Student: A single tyrosine, the only one in the chain, sits among the helices of this site on TrmB, a sugar-specific transcriptional regulator from Paracoccus.

The target sequence is: MIVKDITIPDDRIDRFILDLLTALDETQISMTEIRVYLVLSQSSLPLSLSEIARRINRDRKMARTIIDKMRESGFVANERDGISLTQESEDERQRLNGLVADALGASVGTRKRSSGPGPAE

Our 92-residue minibinder starts as: PSEEEQKEAMIKFLNLMIEMIKTIKKWTKELGLPGGERLIEVLDELEDFIKMIRKFVKEGYTLSQSKIKKLQPLAQILMMAYMMLKRKIKAQ

Predicted structure:
């Protein structure tokens, strides 16, 4: 285990996460837009504006402004049943998810490359 | 999976992270984002860190399932930033 395993202190990774989020906040990349992305990426179904507002802890007017901006830039789309990530955004997200699943399967050594939908994570 | 397949899967994950970091830096510069200098500094340090991990994996060290899970949120934040900046570049 220890001889061949990479030792990474957990607080080092946490520090990078905080530094990255802080630096992103100092640019024109809105932290609230990141929160909307997270909410939509974790949902298997389109979400209503009201549900998005609730999950990001913002009033409906603010959520609408943020969604309108994200829609204008092609990040989200109106669907019949609500708001979702555009197909381009979802394809990029699925690419990351697939690589993570492959790496986790290789690390465990018990599953084949094609692990069913959604990793157990 | 064979030792070669395990190594390849880990390297592919780390390569995606490095690719995103490099692209985010490129687009940050092209967009002239306010505060972009600090973002590039953080990304330079992160790129070095991930490249160090990739070097060890290439040398035969294992990146454990626990560490992959701890890196996953960081990769997700990089992906979010990547996609948001990609849209801003296209809107220019």
């Amino acid at each position: 285990m220890i001889v061949k395993d990479i030792t990474i202190p957990d607080d080092r990774i946490d520090r990078f996460i905080l530094d990255l989020l802080t630096a992103l906040d100092e640019t024109q990349i809105s932290m609230t837009e990141i929160r909307v992305y997270l909410v939509l990426s974790q949902s298997s179904l389109p979400l209503s504006l009201s549900e998005i507002a609730r999950r990001i802890n913002r009033d409906r007017k603010m959520a609408r402004t943020i969604i309108d901006k994200m829609r204008e830039s092609g990040f989200v789309a109106n669907e019949r049943d609500g708001i979702s990530l555009t197909q381009e955004s979802e394809d990029e997200r699925q690419r990351l998810n697939g690589l993570v699943a492959d790496a986790l399967g290789a690390s465990v050594g018990t599953r084949k490359r094609s692990s069913g939908p959604g990793p157990a994570e | 999976p064979s030792e070669e397949e395990q190594k390849e899967a880990m390297i592919k994950f780390l390569n995606l992270m490095i690719e995103m970091i490099k692209t985010i830096k490129k687009w940050t510069k092209e967009l002239g984002l306010p505060g972009g200098e600090r973002l590039i500094e953080v990304l330079d340090e992160l790129e070095d860190f991930i490249k160090m991990i990739r070097k060890f994996v290439k040398e035969g060290y294992t990146l454990s399932q626990s560490k992959i899970k701890k890196l996953q949120p960081l990769a997700q934040i990089l992906m979010m930033a990547y996609m948001m900046l990609k849209r801003k570049i296209k809107a220019q």

Tutor: Every structure and binding effect here is computed, not measured. Replaced residues are always the binder's, and the partners they touch are the target's. Each mutant is compared with the parent, the best design so far.

Student: What does Met84→Arg do? In helix 3, the methionine touches target Ile29, Glu33 and Phe75.

Tutor: It is predicted to strengthen binding and becomes the parent. Arginine still lies against Ile29 and adds a salt bridge to Glu33, so a long, positive side chain seems to suit this partly greasy, partly acidic spot.

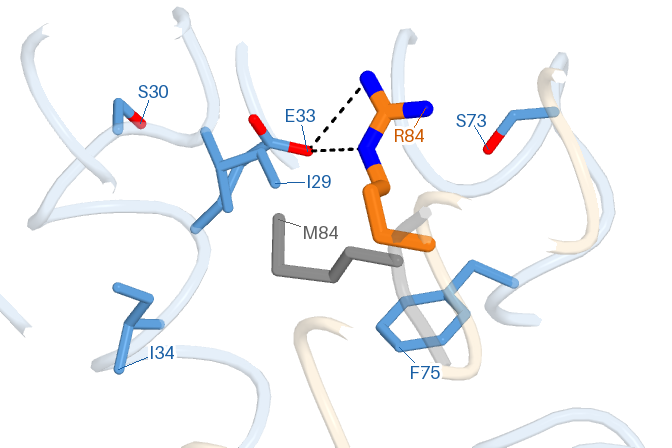
Met84→Arg near target Ile29, Glu33 and Phe75, with the old side chain gray, the new one orange and target residues blue. Each close-up shows one of several predicted models, with close polar atoms joined by dashes; a bond that most other predictions lack is treated as absent in the text.

Student: Take Met10→Leu, Phe13→Val, Phe49→Glu and Arg84→Leu. Met10 grazes target Ala103 and Ser107, Phe13 meets Leu96 and Val100, Phe49 covers Ile8, Arg12, Ile13 and Phe16, and Arg84 pairs with Glu33.

Tutor: The set is predicted to weaken binding. Glu49 pairs with Arg12 but leaves both isoleucines, and Leu84 cannot keep the salt bridge. Either loss could contribute.

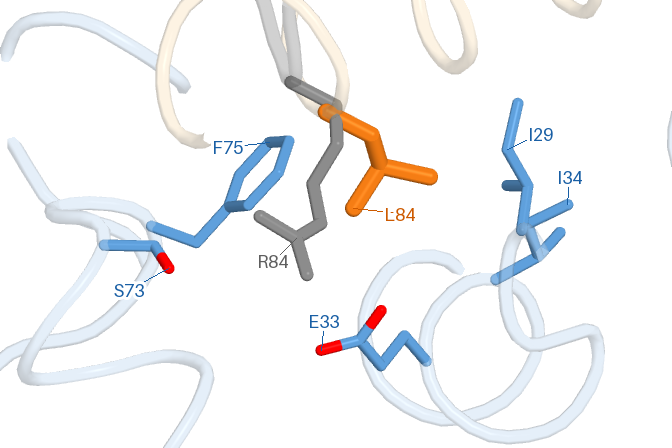
Arg84→Leu beside target Ile29, Glu33 and Phe75.

Student: And Leu71→Phe with Leu74→Phe? Leu71 touches target Ile13, while Leu74 touches Phe16 and Ile17.

Tutor: These are predicted to weaken binding. Phe71 shifts to Ile8 and Phe74 adds Leu20, but binder Glu45 and Phe49 lose contacts. The rings may crowd their neighbors.

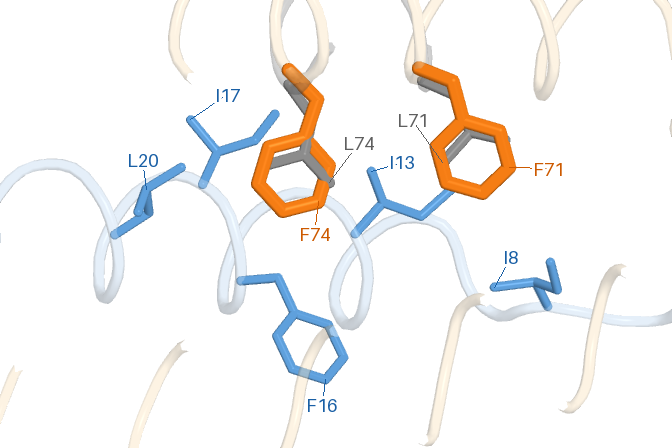
Leu71→Phe and Leu74→Phe among target Ile8, Ile13, Phe16, Ile17 and Leu20.

Student: What about Leu16→Ser and Lys70→Arg? The leucine rests on target Leu96 and Leu99; the lysine touches Ile13 and pairs with Asp14.

Tutor: Predicted binding is about the same, so the parent stays. Serine barely reaches the target, while arginine adds a salt bridge to Asp10. The effects may cancel, or both be small.

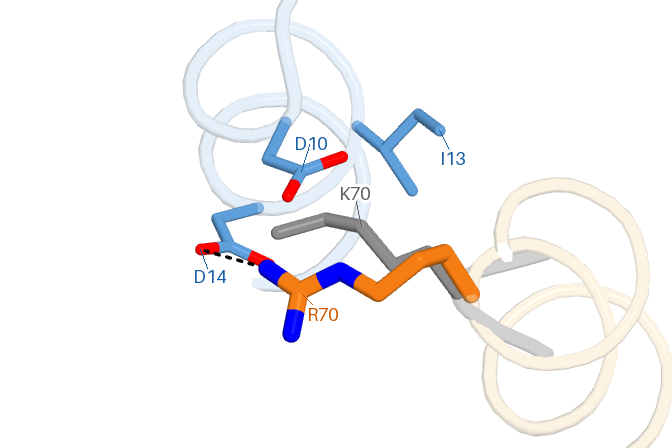
Lys70→Arg with target Asp10, Ile13 and Asp14.

Student: Met83 lies against target Tyr37, Phe75, Ser89 and Glu92. How does Met83→Phe fare?

Tutor: It is predicted to weaken binding. The ring keeps only Phe75 and Glu92, suggesting that flexible methionine fits this parent better.

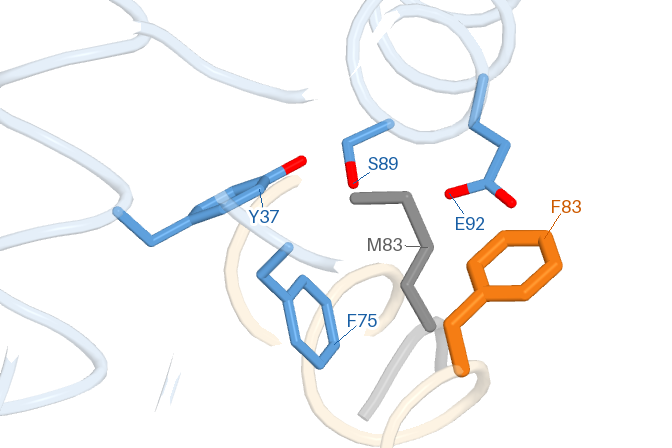
Met83→Phe beside target Tyr37, Phe75, Ser89 and Glu92.

Student: Consider Leu16→Ser, Thr62→Ser, Met80→Phe and Tyr82→Arg. Leu16 meets target Leu96 and Leu99, and Thr62 hydrogen-bonds backbone to backbone with Lys4 and Ile6. Met80 touches Ile29, Glu33, Ile34, Tyr37 and Phe75, and Tyr82 grazes Glu92.

Tutor: This mutant is predicted to strengthen binding, and all four replacements carry forward. Phe80 keeps methionine's partners and adds Met70, while Arg82 pairs with Glu92 despite nearby Arg95. Ser62 keeps the backbone bonds and Ser16 only brushes Leu99. A fuller pocket and the new salt bridge are plausible causes, though neither is isolated.

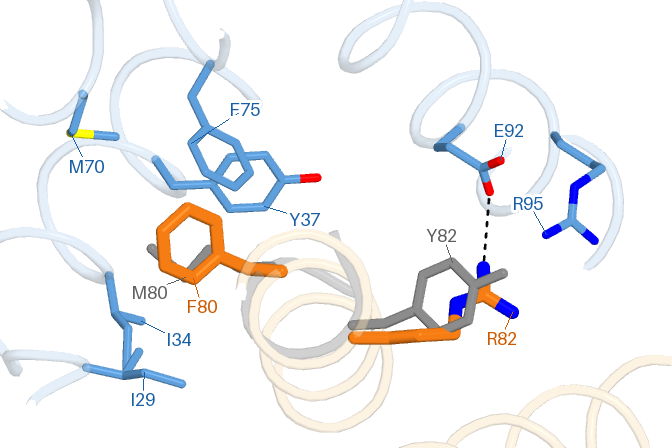
Met80→Phe and Tyr82→Arg with target Ile29, Ile34, Tyr37, Met70, Phe75, Glu92 and Arg95.

Student: Leu46→Ile with Gln65→Lys? Leu46, in helix 2, touches target Phe16, and Gln65 hydrogen-bonds to the backbone of Leu104.

Tutor: The prediction hardly moves. Ile46 adds Leu20, and Lys65 stays against Leu104 without the hydrogen bond, perhaps an even trade.

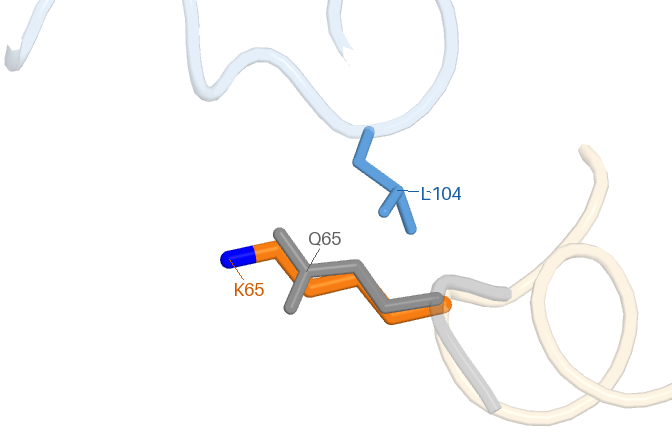
Gln65→Lys beside target Leu104.

Student: Suppose we make Gln6→Leu, Glu45→Arg, Ile68→Thr and Lys70→His. Gln6 has no steady partner, Glu45 touches target Phe16, Ile68 meets Ala103 and Leu104, and Lys70 meets Asp10 and Ile13.

Tutor: Binding is predicted to stay similar. Arg45 pairs with Asp19 and His70 hydrogen-bonds to Asp14, while Thr68 loses Ala103 and Leu6 only skims the surface. New polar contacts need not bring a net gain.

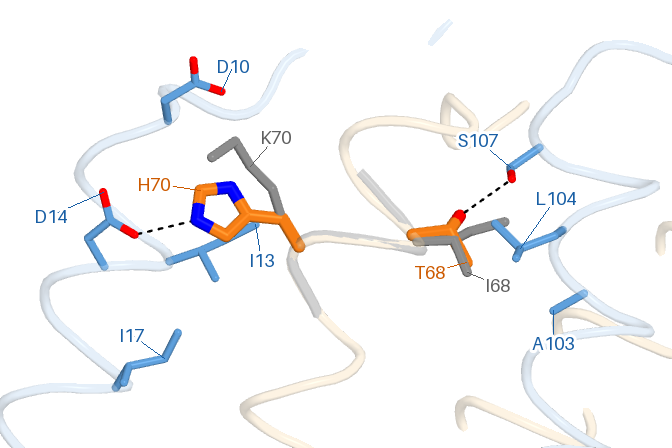
Lys70→His and Ile68→Thr with target Asp10, Ile13, Asp14, Ala103 and Leu104.

Student: How about Pro34→Leu and Val42→Ala? The loop proline brushes target Glu26, Thr27 and Gln28; the valine contacts Asp19 and Leu20.

Tutor: Again, little change is predicted. Both new residues make only glancing contact, so the old ones probably contribute little.

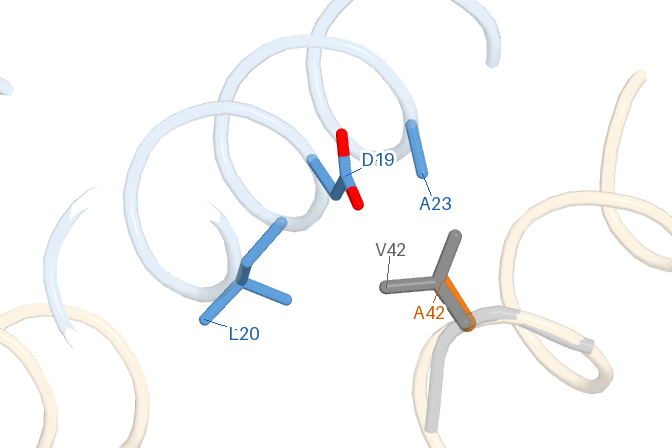
Val42→Ala near target Asp19, Leu20 and Ala23.

Student: What of Val42→Arg, Leu46→Ile, Ile77→Trp and Arg87→Asn? Val42 meets target Asp19 and Leu20, Leu46 meets Phe16, Ile77 meets Leu20 and Leu21, and Arg87 binds Ser73 and Glu88.

Tutor: Together they are predicted to weaken binding. Trp77 reaches Ile34 and Leu38, but it and Arg42 both leave Leu20, and Asn87 loses the Glu88 salt bridge. Those losses may outweigh tryptophan's reach.

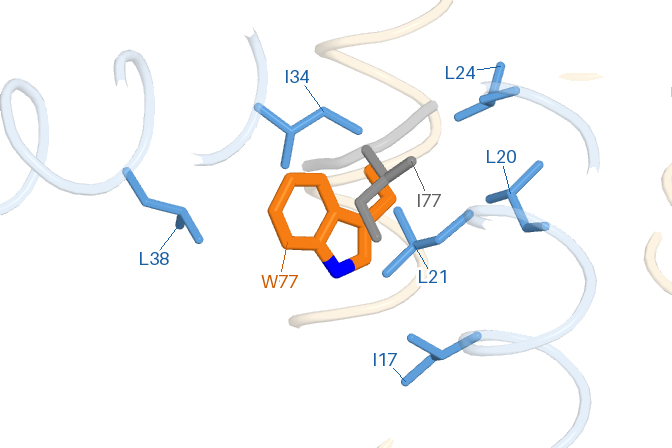
Ile77→Trp among target Leu20, Leu21, Ile34 and Leu38.

Student: Now Lys12→Ile, Phe49→His, Phe80→Ala and Arg87→Trp. Lys12 touches target Leu99, Phe49 covers the patch around Phe16, Phe80 fills the pocket by Tyr37, and Arg87 pairs with Glu88.

Tutor: This combination is predicted to weaken binding greatly. Ala80 retains only Ile34 and Tyr37, His49 loses Ile13, and Trp87 gives up the salt bridge. The emptied pocket is a likely contributor.

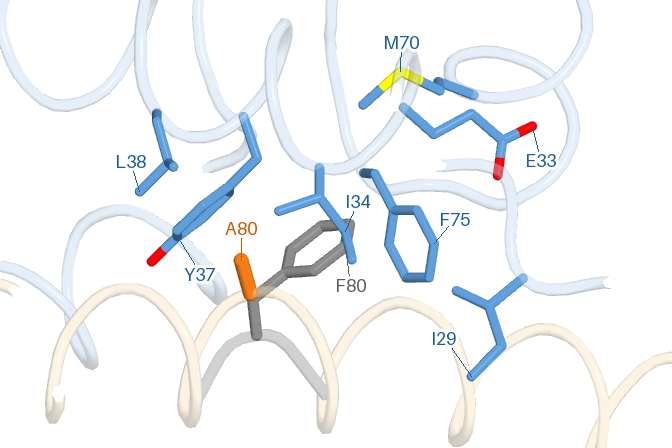
Phe80→Ala amid target Ile29, Ile34, Tyr37, Met70 and Phe75.

Student: And Glu3→His, Phe49→Lys, Phe80→Arg and Leu85→Tyr? Glu3 grazes target Met1, the phenylalanines occupy those same patches, and Leu85 touches Ile29.

Tutor: They are predicted to weaken binding sharply. Lys49 sits near the like-charged Arg12, and Arg80 holds only Tyr37 and Phe75. Charges on these largely hydrophobic surfaces probably cost more than Tyr85's new hydrogen bond to Thr27 returns.

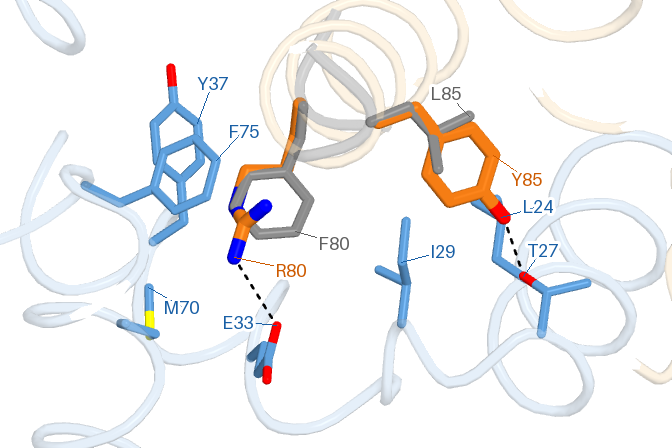
Phe80→Arg and Leu85→Tyr with target Thr27, Ile29, Tyr37 and Phe75.

Student: Ala81 rests on target Leu24. Does Ala81→Ser matter?

Tutor: Predicted binding is essentially unchanged. Serine keeps the contact, presumably because it is nearly as small.

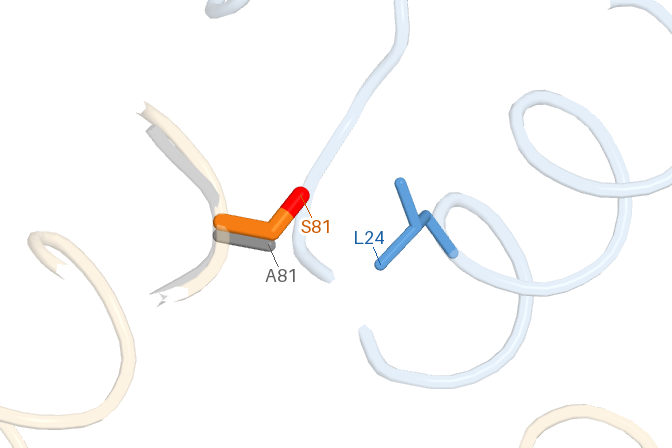
Ala81→Ser against target Leu24.

Student: Met10→Gln with Ser62→Thr? Met10, in helix 1, grazes target Ala103, and Ser62 bonds to the backbones of Lys4 and Ile6.

Tutor: The pair comes out about level in the predictions. Gln10 settles against Ala103, and Thr62 adds Val3 while keeping the backbone bonds, which either side chain apparently allows.

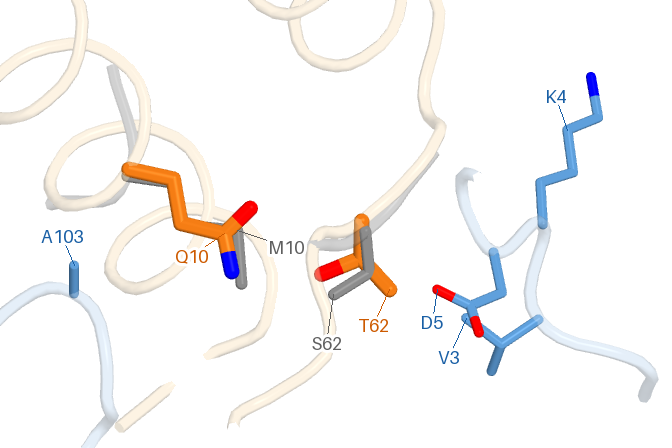
Ser62→Thr and Met10→Gln with target Val3, Lys4, Asp5 and Ala103.

Student: Take Phe49→Ile, Phe56→Tyr, Gln76→Trp and Phe80→Leu. Phe56 touches target Ile6 and Gln76 touches Leu38, while Phe49 and Phe80 sit by Phe16 and Tyr37, respectively.

Tutor: These are predicted to weaken binding by a large margin. Tyr56 keeps Ile6 and Trp76 hydrogen-bonds to Asn97, but Ile49 loses Ile8 and Ile13, and Leu80 holds only Ile34 and Tyr37. Being hydrophobic may not suffice without a ring's breadth.

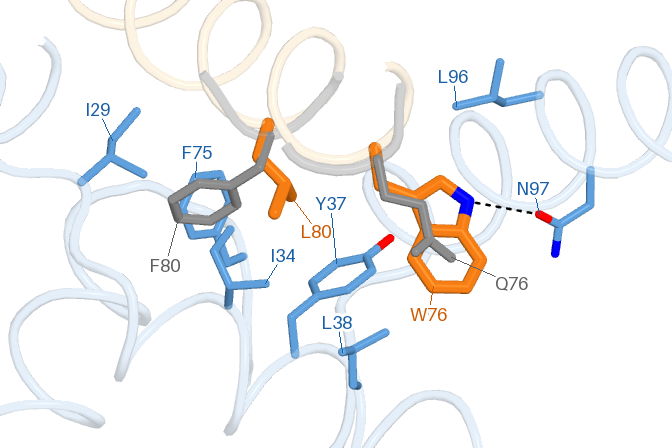
Phe80→Leu and Gln76→Trp with target Ile34, Tyr37, Leu38, Leu96 and Asn97.

Student: What about Lys67→Ile and Gln76→His? Lys67 pairs with target Asp10 and bonds to the backbone of Ile8; Gln76 touches Leu38.

Tutor: The pair is predicted to strengthen binding and becomes the parent. His76 hydrogen-bonds to Tyr37 and Asn97 and lies against Arg93 and Leu96. Ile67 trades polar contacts for packing with Ile6 and Ile8. Either could account for the gain.

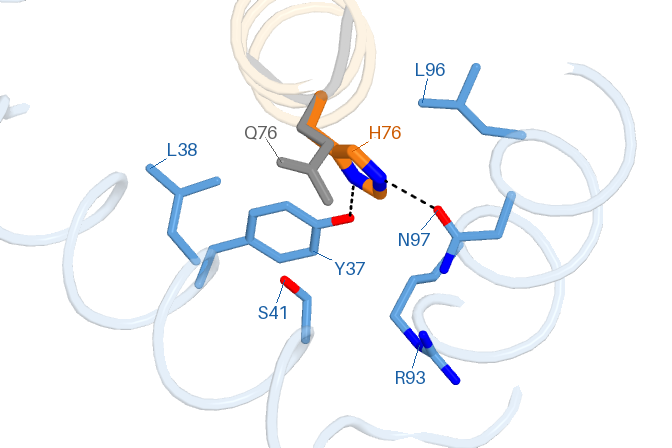
Gln76→His among target Tyr37, Arg93, Leu96 and Asn97.

Student: How does Met83→Phe fare in this parent, where the methionine touches target Phe75, Ser89 and Glu92?

Tutor: Here it is predicted to leave binding about the same. The ring keeps those partners and adds Gly74 and Glu88, though binder Arg84 and Arg87 each lose a hydrogen bond. Unlike before, it has no Tyr37 contact to forfeit, which may explain the difference.

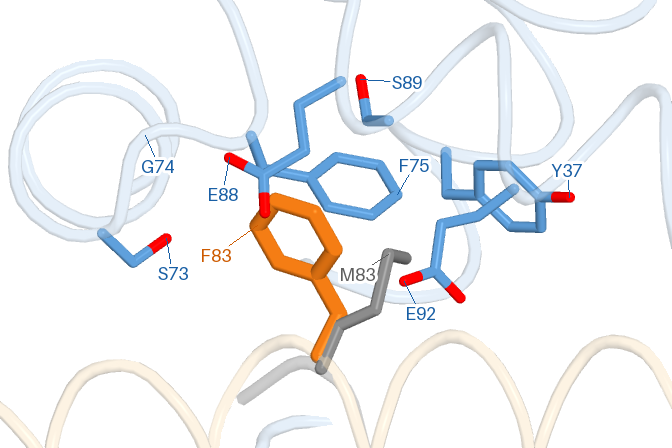
Met83→Phe with target Gly74, Phe75, Glu88, Ser89 and Glu92.

Student: Which design is best overall?

Tutor: The one carrying Leu16→Ser, Thr62→Ser, Lys67→Ile, Gln76→His, Met80→Phe, Tyr82→Arg and Met84→Arg. It is predicted to bind far better than the start, with a confidently modelled interface.

Its sequence is: PSEEEQKEAMIKFLNSMIEMIKTIKKWTKELGLPGGERLIEVLDELEDFIKMIRKFVKEGYSLSQSIIKKLQPLAHILMFARMRLKRKIKAQ

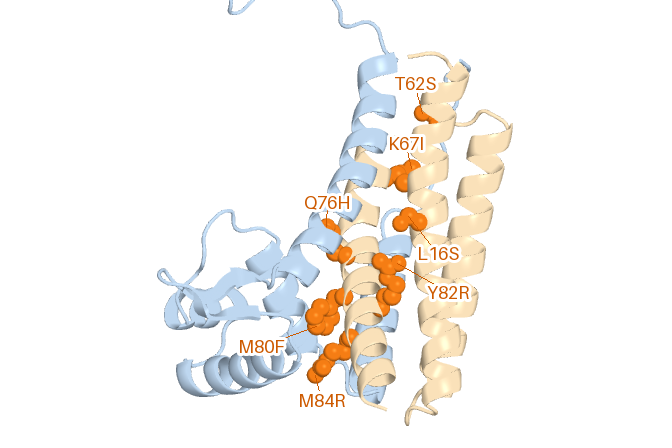
The final complex, with the target pale blue, the binder pale orange and side chains differing from the start as orange spheres.

Student: So what does this target want?

Tutor: The predictions favor phenylalanine at binder position 80, in the pocket by target Tyr37, and at 49, over Ile8, Ile13 and Phe16. Mutants with smaller or charged residues there fare worse, although those replacements never come alone. Between them, the favored design keeps aliphatic residues at binder positions 71, 74 and 77.

Binder Arg84 facing target Glu33 is the one gain shown in isolation. Also favored, less certainly, are binder Arg82 and Arg87 facing target Glu92 and Glu88, His76 linking Tyr37 and Asn97, and Ile67 against Ile6 and Ile8, with position 62 keeping its backbone pairing. The predictions argue against rings at 71 and 74 together and against shrinking or charging the two phenylalanines, and they show no advantage in replacing Met83 with phenylalanine.